The target is a bacterial MBL fold metallo-hydrolase.

Target sequence: MILETLEVGPLAVNCYVLGSRDGGEGVIIDPGDEPDEIMRVVKAHRLSGKIRYILATHGHFDHVGAAKRLKELTSAPFLIHKNDLELLDILEEQAGYFGCPEVEKPHVDRFVVDGDVISFDNIELRVAHTPGHSKGGVCYLTEDRVFVGDTLFAGSVGRTDFPGCSSEELANSIRSKLLSLGDGVKVYPGHGPTTTIGRERRSNPFLVGLRF

Starting nanobody, numbered sequentially along the chain: QVQLQESGGGLVQAGGSLRLSCAASGRTSSIELMGWFRKAPGKEREFVAAINLSDDEIYYADSVKGRFAFSRDNAKNTVYLQMNSLKPEDTAVYYCVAAFDGKESSSFGVVPVYWGQGTQVTVSS

Computed backbone of the complex, before any changes:
């Protein structure tokens, strides 16, 4: 499996380009900005014309800012959880809150829900609904990797101080959907370095004996 | 930005006591969690004790329950760890940690977490 990480945009969001193999089918996770750089990676692995899905972990502007342009460039559908539709309706307001450039709202082609399986060639991504940082936050999981957006980070967790967020809900999501995974499962967050479930279970200040 | 300054470490005989202090300075109004971790040679950093400042609930690692007591003063900018009945296994560098509630603008979706420089505790047999 091909996995390329790009830090994109002013908030340095991790965009993930997954491919089954060089010249195979692929997906793009959290295309926050810099669509031409994302497409350069897609083309370098010969995934052009074979991107099957553009996936969002949640509807914050820094994770979806290039989604409209990438839909145009790839003809791939854009998928997000329905509970984050209201975040897409206020993308300009979100960007303005952080002093960042305006982003265009993508049309949502399909909703993901908890338990969905998304496939490209022989690769399967399982969807886990993990609300708390947003109402529609999701993780995408393979057998040994999880793409968590802004639910869990190396040494931290997602913010829950925005309208509609819930620290209690985020804690429940991490406990039930992420901490149930094996210690060796690699965590691919929306910001910052990769980690593992085992490392965060043992040493993340928010997880060791604390609830939000 | 927050700065954490630990103090109170030192050398003590097994069965003895020490009291660690951690003073927070800077933008302390957003701190929601304060706690202690420790790192012994050849081991990963491990949790010791922490307080959730929103409800004053205190948590302890099983290895220190009944021996260590976490407290804070009324100013809420200083926390303490009273360590009693110390064992050689408690030998470590003890780190203070502070975590925010996510209101800091520099977090960009990530809750800020700050660590102290650490204070050495050595328990001789």
């Amino acid at each position: 499996m091909i996995l390329e990480t790009l830090e994109v945009g002013p908030l340095a969001v991790n965009c993930y380009v997954l491919g089954s193999r060089d010249g195979g089918e692929g997906v793009i996770i959290d295309p926050g900005d810099e669509p031409d750089e994302i497409m350069r990676v897609v083309k370098a692995h010969r995934l052009s014309g074979k991107i099957r899905y553009i996936l969002a972990t949640h509807g914050h502007f820094d994770h979806v800012g290039a989604a409209k342009r990438l839909k145009e460039l790839t003809s791939a559908p854009f998928l997000i959880h329905k509970n984050d539709l209201e975040l897409l309706d206020i993308l300009e307001e979100q960007a303005g809150y952080f002093g960042c450039p305006e982003v265009e709202k993508p049309h949502v082609d399909r909703f993901v829900v908890d338990g969905d399986v998304i496939s490209f060639d022989n690769i399967e991504l399982r969807v886990a609904h993990t609300p708390g940082h947003s109402k529609g936050g999701v993780c995408y999981l393979t057998e040994d990797r999880v793409f968590v957006g802004d639910t869990l980070f190396a040494g931290s967790v997602g913010r829950t101080d925005f309208p509609g967020c819930s620290s209690e809900e985020l804690a429940n999501s991490i406990r039930s959907k992420l901490l149930s995974l094996g210690d060796g499962v690699k965590v691919y967050p929306g910001h910052g370095p990769t980690t593992t479930i085992g490392r965060e279970r043992r040493s993340n200040p928010f997880l060791v004996g604390l609830r939000f | 930005q927050v700065q954490l300054q630990e103090s109170g470490g030192g050398l003590v005989q097994a069965g003895g006591s020490l009291r660690l202090s951690c003073a927070a300075s800077g933008r302390t109004s957003s701190i929601e969690l304060m706690g202690w971790f420790r790192k012994a040679p050849g081991k990963e950093r491990e949790f010791v004790a922490a307080i959730n400042l929103s409800d004053d609930e205190i948590y302890y690692a099983d290895s220190v329950k009944g021996r260590f007591a976490f407290s804070r003063d009324n100013a809420k900018n200083t926390v303490y760890l009273q360590m009693n009945s110390l064992k050689p296994e408690d030998t470590a560098v003890y780190y203070c940690v502070a975590a925010f509630d996510g209101k800091e603008s520099s977090s960009f979706g990530v809750v800020p977490v700050y660590w102290g420089q650490g204070t050495q505790v050595t328990v001789s047999s």

Every structure and every effect on binding described here comes from computational prediction, not measurement.

## Variant 1

Problem: Is the binder predicted to be improved by mutating Gly109 to Thr and Val110 to Thr?

Solution: It appears not; predicted binding worsens sharply. In the starting design, the first template, these CDR3 residues both engage the target: Gly109 makes a backbone hydrogen bond with its Arg159, and Val110 rests against its Phe153 and His191. The variant has no reliable docked structure. A branched side chain at 109 may strain the loop, or a hydroxyl at 110 may suit the aromatic patch poorly.

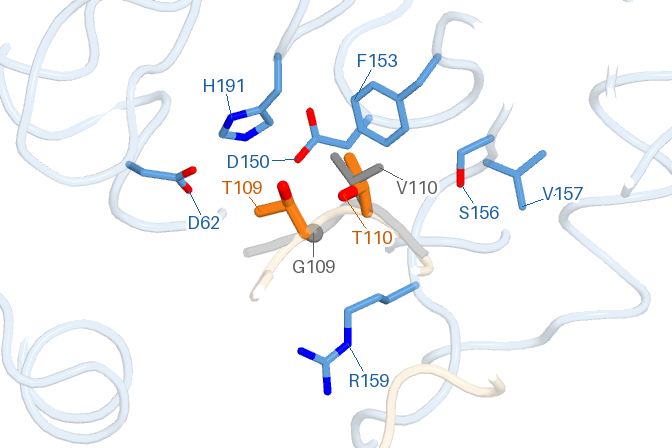
Gly109 to Thr and Val110 to Thr, with target Phe153, Arg159 and His191; old side chains are gray, new ones orange and target residues blue. Only one of the repeated predictions is pictured each time, with dashes for its possible hydrogen bonds; the discussion ignores those that don't recur across predictions.

## Variant 2

Problem: Might a variant with Tyr59 to Glu, Ala99 to Val and Gly109 to Asp be expected to bind more poorly?

Solution: No; predicted binding is similar, and the template stays. Asp109 keeps the backbone bond to target Arg159 and adds hydrogen bonds to target His60, His133 and His191, but lies near the target's negative Asp62 and Asp150. In CDR2, Glu59 gives up most of the tyrosine's contact with target Gly209 and Leu210, while Val99 meets target Phe206 as alanine does. Gains and losses may cancel.

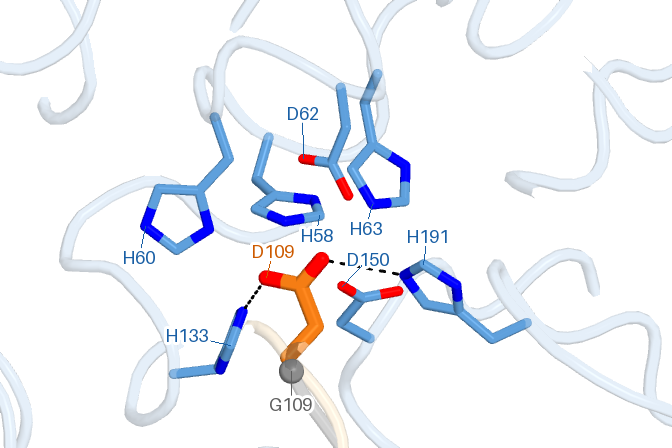
Gly109 to Asp, with target His60, Asp62, His133, Asp150 and His191.

## Variant 3

Problem: Does combining Tyr59 to Phe, Gly102 to Tyr and Gly109 to Pro weaken or strengthen predicted binding?

Solution: It weakens it, so the template stays. Pro109 retains the backbone bond to target Arg159 and touches target Asp150, Phe153 and His191. Tyr102 reaches target Ser167 and Phe206 but loses the glycine's own backbone bond to Arg159. Phe59 moves from target Gly209 and Leu210 to Arg211, and binder Leu33 and Ala50 also leave Leu210. The new contacts apparently fail to repay these losses.

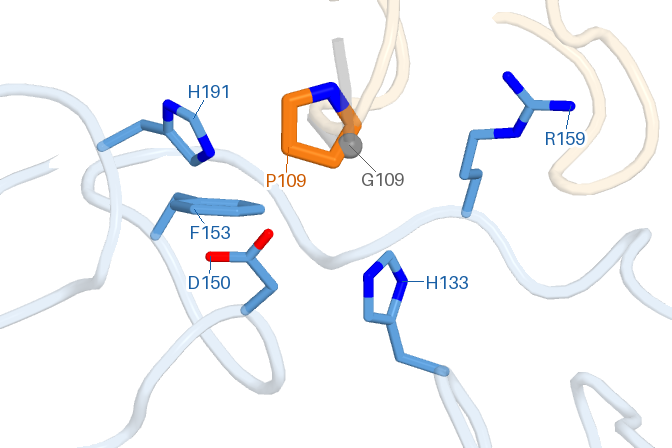
Gly109 to Pro, with target Asp150, Phe153, Arg159 and His191.

## Variant 4

Problem: Could you advise whether Ser107 to Asp with Gly109 to Asp weakens or strengthens the binder's modelled grip?

Solution: It weakens the modelled grip, and the pair is dropped. In the template, Ser107 only grazes target Arg159, to which Gly109 bonds; the variant cannot be placed with confidence. Asp109 is tolerated among the mutations of variant 2, so it need not be the cause alone. Two new negative charges may be too many near the target's aspartates.

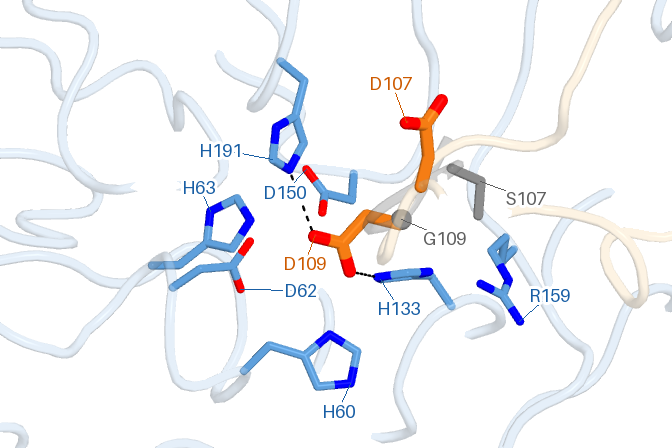
Ser107 to Asp and Gly109 to Asp, with target Asp62, Asp150, Arg159 and His191.

## Variant 5

Problem: Is the binder improved, in the model, by Gly109 to Lys and Val113 to Tyr?

Solution: It appears not; predicted binding is far poorer, and the template stays. No dependable binding mode emerges to replace Gly109's bond to target Arg159 and Val113's contact with target Phe206. Lysine may be too long for the histidine-lined pocket, or tyrosine too bulky beside Phe206, but the two effects cannot be separated.

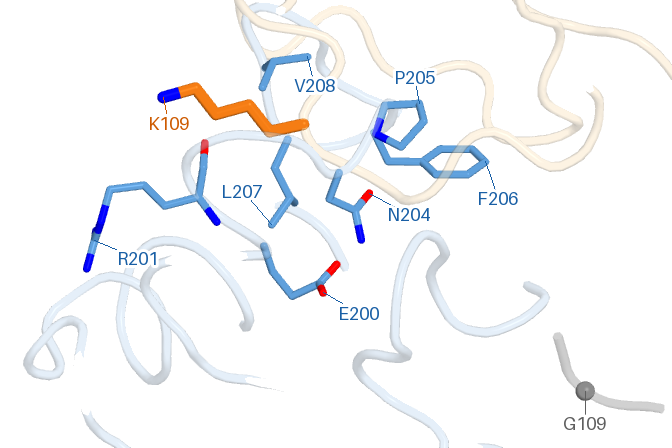
Gly109 to Lys, with the variant laid onto the template's pose and target residues including Pro205, Phe206 and Val208 drawn.

## Variant 6

Problem: Might a variant with Lys103 to Pro and Phe108 to Pro be expected to bind more poorly?

Solution: No; it is expected to bind better and becomes the template. Pro108 gives up the phenylalanine's contact with target Phe98, keeps target Leu11, and gains both packing and a backbone hydrogen bond with target His191. Pro103 loses the lysine's backbone bond to target Asp161 and only brushes that residue. Proline restricts the backbone, so the pair may hold CDR3 in a shape that fits.

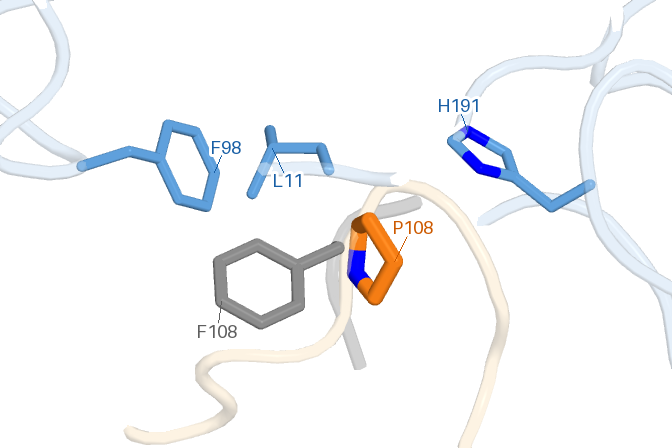
Phe108 to Pro, with target Leu11, Phe98 and His191.

## Variant 7

Problem: Does Ala99 to Pro with Val111 to Leu weaken or strengthen predicted binding?

Solution: It strengthens it, and both mutations join the template. Pro99 adds target Pro205 to the alanine's contact with Phe206. Leu111 keeps the backbone bonds to target Ser156 and Val157 and still lies against Arg159 and Phe206, trading packing on Val157 for Gly158. Binder Val113 also reaches Pro205, although binder Phe47 and Ala50 leave target Leu210. Fuller nonpolar cover of the Pro205 and Phe206 patch is a plausible explanation.

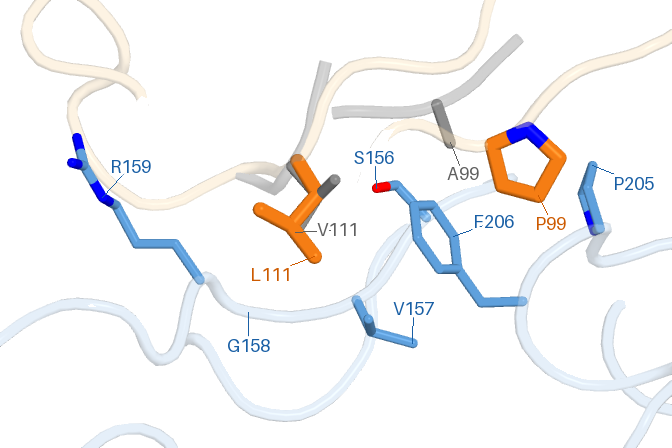
Ala99 to Pro and Val111 to Leu, with target Ser156 to Arg159, Pro205 and Phe206.

## Variant 8

Problem: Could you advise whether Asn52 to Glu with Pro112 to Lys weakens or strengthens the computed grip?

Solution: It weakens the computed grip, and the template is unchanged. Neither Asn nor Glu at CDR2 position 52 makes lasting contact with the target, and both Pro and Lys at 112 merely skim target Phe206. The contacts do not explain this result.

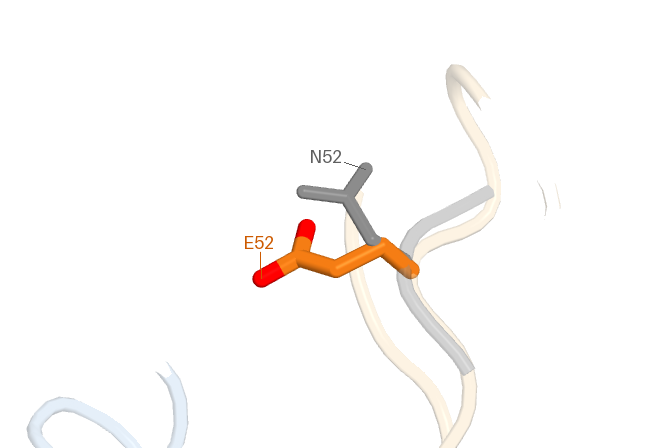
Asn52 to Glu, with no target residue close enough to be drawn.

## Variant 9

Problem: Is the binder predicted to be improved by Pro99 to Met and Pro112 to Asp?

Solution: It appears not; predicted binding falls steeply, and the template stays. Met99 still meets target Pro205 and Phe206, and Asp112 is as marginal to Phe206 as the proline. Elsewhere, however, binder Glu104 loses a backbone bond to target Arg159, and binder Val113 leaves Pro205. These shifts suggest that the mutations disturb the shape of CDR3.

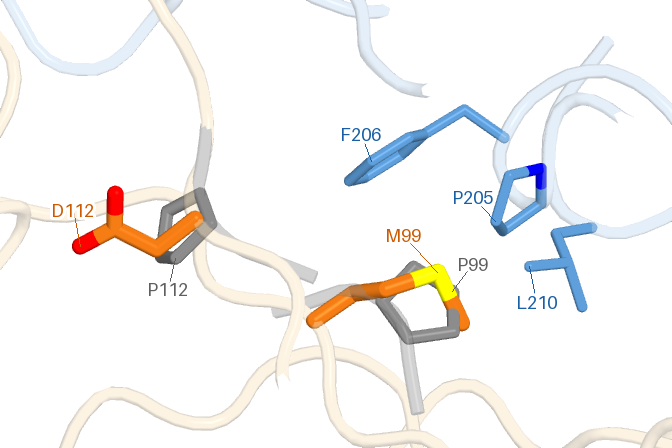
Pro99 to Met and Pro112 to Asp, with target Pro205, Phe206 and Leu210.

## Variant 10

Problem: Might a variant with Asn52 to Glu, Phe100 to Ser and Pro112 to Lys be expected to bind more poorly?

Solution: No; it is expected to bind far better and becomes the template. Glu52 just reaches target Arg211, while Ser100 and Lys112 lose their predecessors' faint contact with target Phe206. In the binder's framework, Phe37 gains target Leu210, Phe47 moves from target Val208 to Gly209, and Glu44 settles against target Arg202.

Only Phe100 to Ser distinguishes this variant from variant 8, so it makes the difference in this background. Since serine has no stable target contact, the benefit is probably indirect, perhaps letting the binder seat differently once the bulky ring is gone.

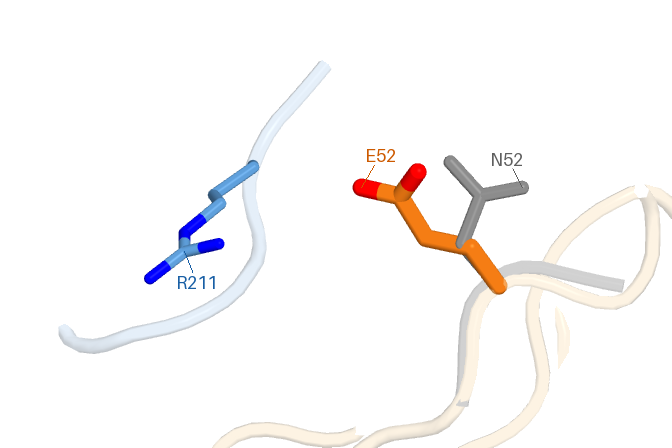
Asn52 to Glu, with target Arg211 and the old binder laid onto the new pose.

## Variant 11

Problem: Does Leu53 to Arg with Val113 to Ala weaken or strengthen predicted binding?

Solution: It weakens it, so neither is kept. CDR2 position 53 has no persistent target contact before or after. Ala113 still touches target Phe206 but offers less nonpolar surface than valine. Binder Phe47 also loses target Leu210, and binder Gly102 loses its backbone bond to target Arg159. Looser packing may be responsible, though an indirect effect of Arg53 remains possible.

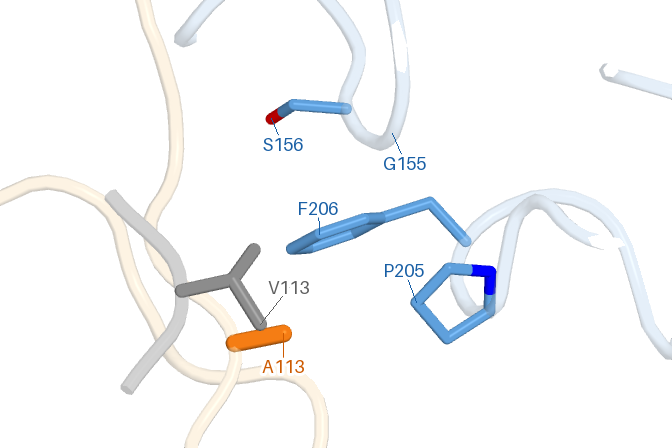
Val113 to Ala, with target Gly155, Ser156, Pro205 and Phe206.

## Variant 12

Problem: Could you advise whether Leu53 to Arg, Glu57 to Thr and Val110 to Arg weaken or strengthen the modelled grip?

Solution: They greatly weaken the modelled grip, and the template stays. Thr57 forfeits the glutamate's salt bridge with target Arg211. Arg110 keeps target Phe153, touches Ser156 and bonds to the backbone of Ala154, but loses the valine's contact with His191. Arg53 stays clear of the target. The binder shifts, with its Leu33 and Phe37 leaving target Leu210, perhaps because the salt bridge no longer anchors that edge.

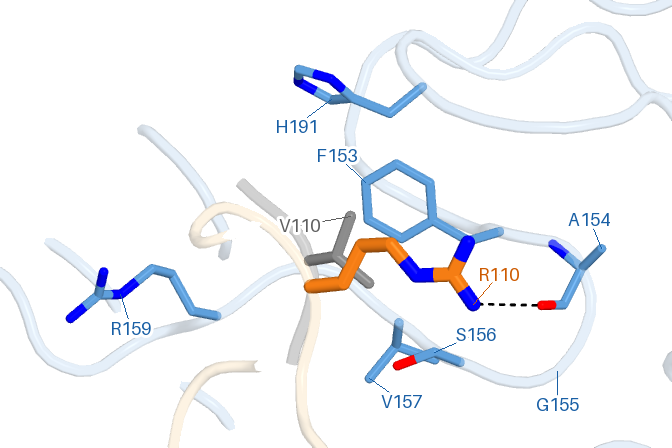
Val110 to Arg, with target Phe153, Ala154, Ser156 and His191.

## Variant 13

Problem: Is the binder improved, in the model, by Tyr59 to Phe, Pro99 to Glu and Ser107 to Arg?

Solution: It appears not; predicted binding is much worse, with no trustworthy docked structure, and the template stays. There, Tyr59 lies against target Arg211 and bonds to its backbone, Pro99 sits on target Phe206 and Leu210, and Ser107 makes a backbone bond to target Arg159. The variant removes a hydroxyl, puts a charge on a nonpolar patch and brings one arginine near another. Any of these could contribute.

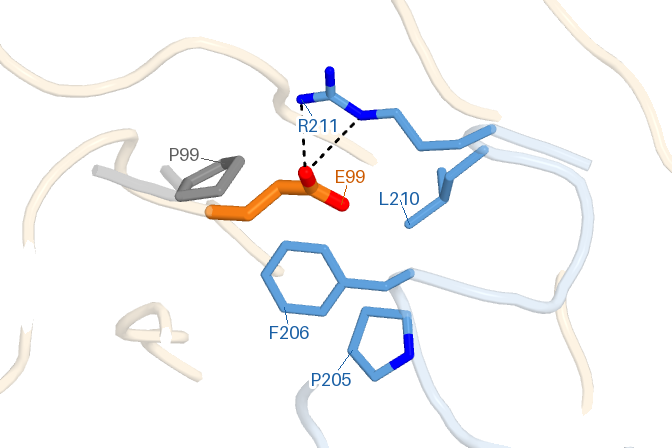
Pro99 to Glu, with target Pro205, Phe206, Leu210 and Arg211.

## Variant 14

Problem: Might a variant with Leu53 to Arg and Val110 to Arg be expected to bind more poorly?

Solution: Yes, poorer binding is expected, and the template stays. Arg53 again makes no lasting contact. Arg110 keeps target Phe153 but loses His191, and binder Gly102 loses its bond to target Arg159. A long, charged side chain probably fits this spot less well than valine. Variant 12 differs only by Glu57 to Thr and fares worse still, which supports a role for the salt bridge to target Arg211.

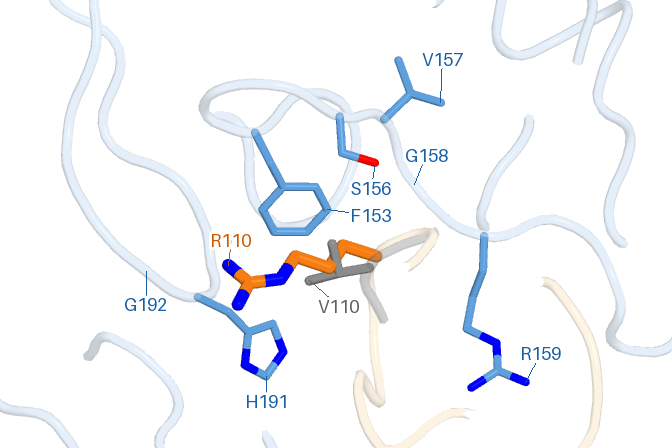
Val110 to Arg, with target Phe153, Arg159 and His191.

## Variant 15

Problem: Does Ala50 to Met with Pro103 to Trp weaken or strengthen predicted binding?

Solution: It weakens it, and neither is kept. In the template, Ala50 only grazes target Leu210, and Pro103 target Tyr97. The larger residues reach further: Met50 to target Pro205 and Val208, and Trp103 to target Arg159 and Asp161. Binder Glu44 even gains a salt bridge with target Arg199. Yet binder Leu33 and Phe37 both lose Leu210, suggesting that the added bulk displaces a better fit.

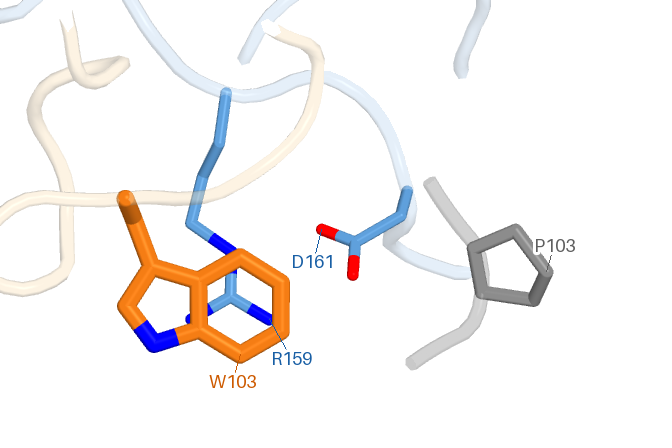
Pro103 to Trp, with target Arg159 and Asp161 and the old binder laid onto the new pose.

## What the target favors

The best design is variant 10, which has a confidently modelled interface and is predicted to bind far better than the start. It carries Asn52 to Glu, Ala99 to Pro, Phe100 to Ser, Lys103 to Pro, Phe108 to Pro, Val111 to Leu and Pro112 to Lys.

Final sequence: QVQLQESGGGLVQAGGSLRLSCAASGRTSSIELMGWFRKAPGKEREFVAAIELSDDEIYYADSVKGRFAFSRDNAKNTVYLQMNSLKPEDTAVYYCVAPSDGPESSSPGVLKVYWGQGTQVTVSS

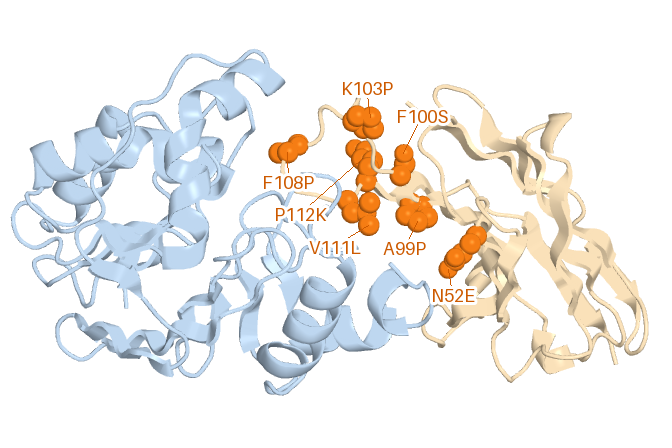
The whole final complex, with the target pale blue, the binder pale orange and side chains that differ from the start as orange spheres.

The predictions favor a CDR3 that makes backbone bonds to target Ser156, Val157 and Arg159, through binder Gly102, Ser107, Gly109 and Leu111. Compact, nonpolar Pro108 and Val110 suit target Leu11, Phe153 and His191. Binder Leu33, Phe37, Phe47, Pro99, Leu111, Val113 and Trp115 supply nonpolar cover for the target's stretch from Pro205 to Leu210. At the edges, binder Glu44 and Glu57 pair with target Arg202 and Arg211, and Tyr59 bonds to the backbone of Arg211. Away from direct contact, serine is favored over phenylalanine at binder position 100.

The predictions disfavor losing Glu57 and, less certainly because these mutations come in groups, charges at binder positions 99, 107 and 110, added bulk at 50 and 103, and either shrinking or enlarging Val113. No variant that replaces Gly109 improves on its template, and new contacts tend not to pay when they come at the cost of the hold on target Arg159 or Leu210.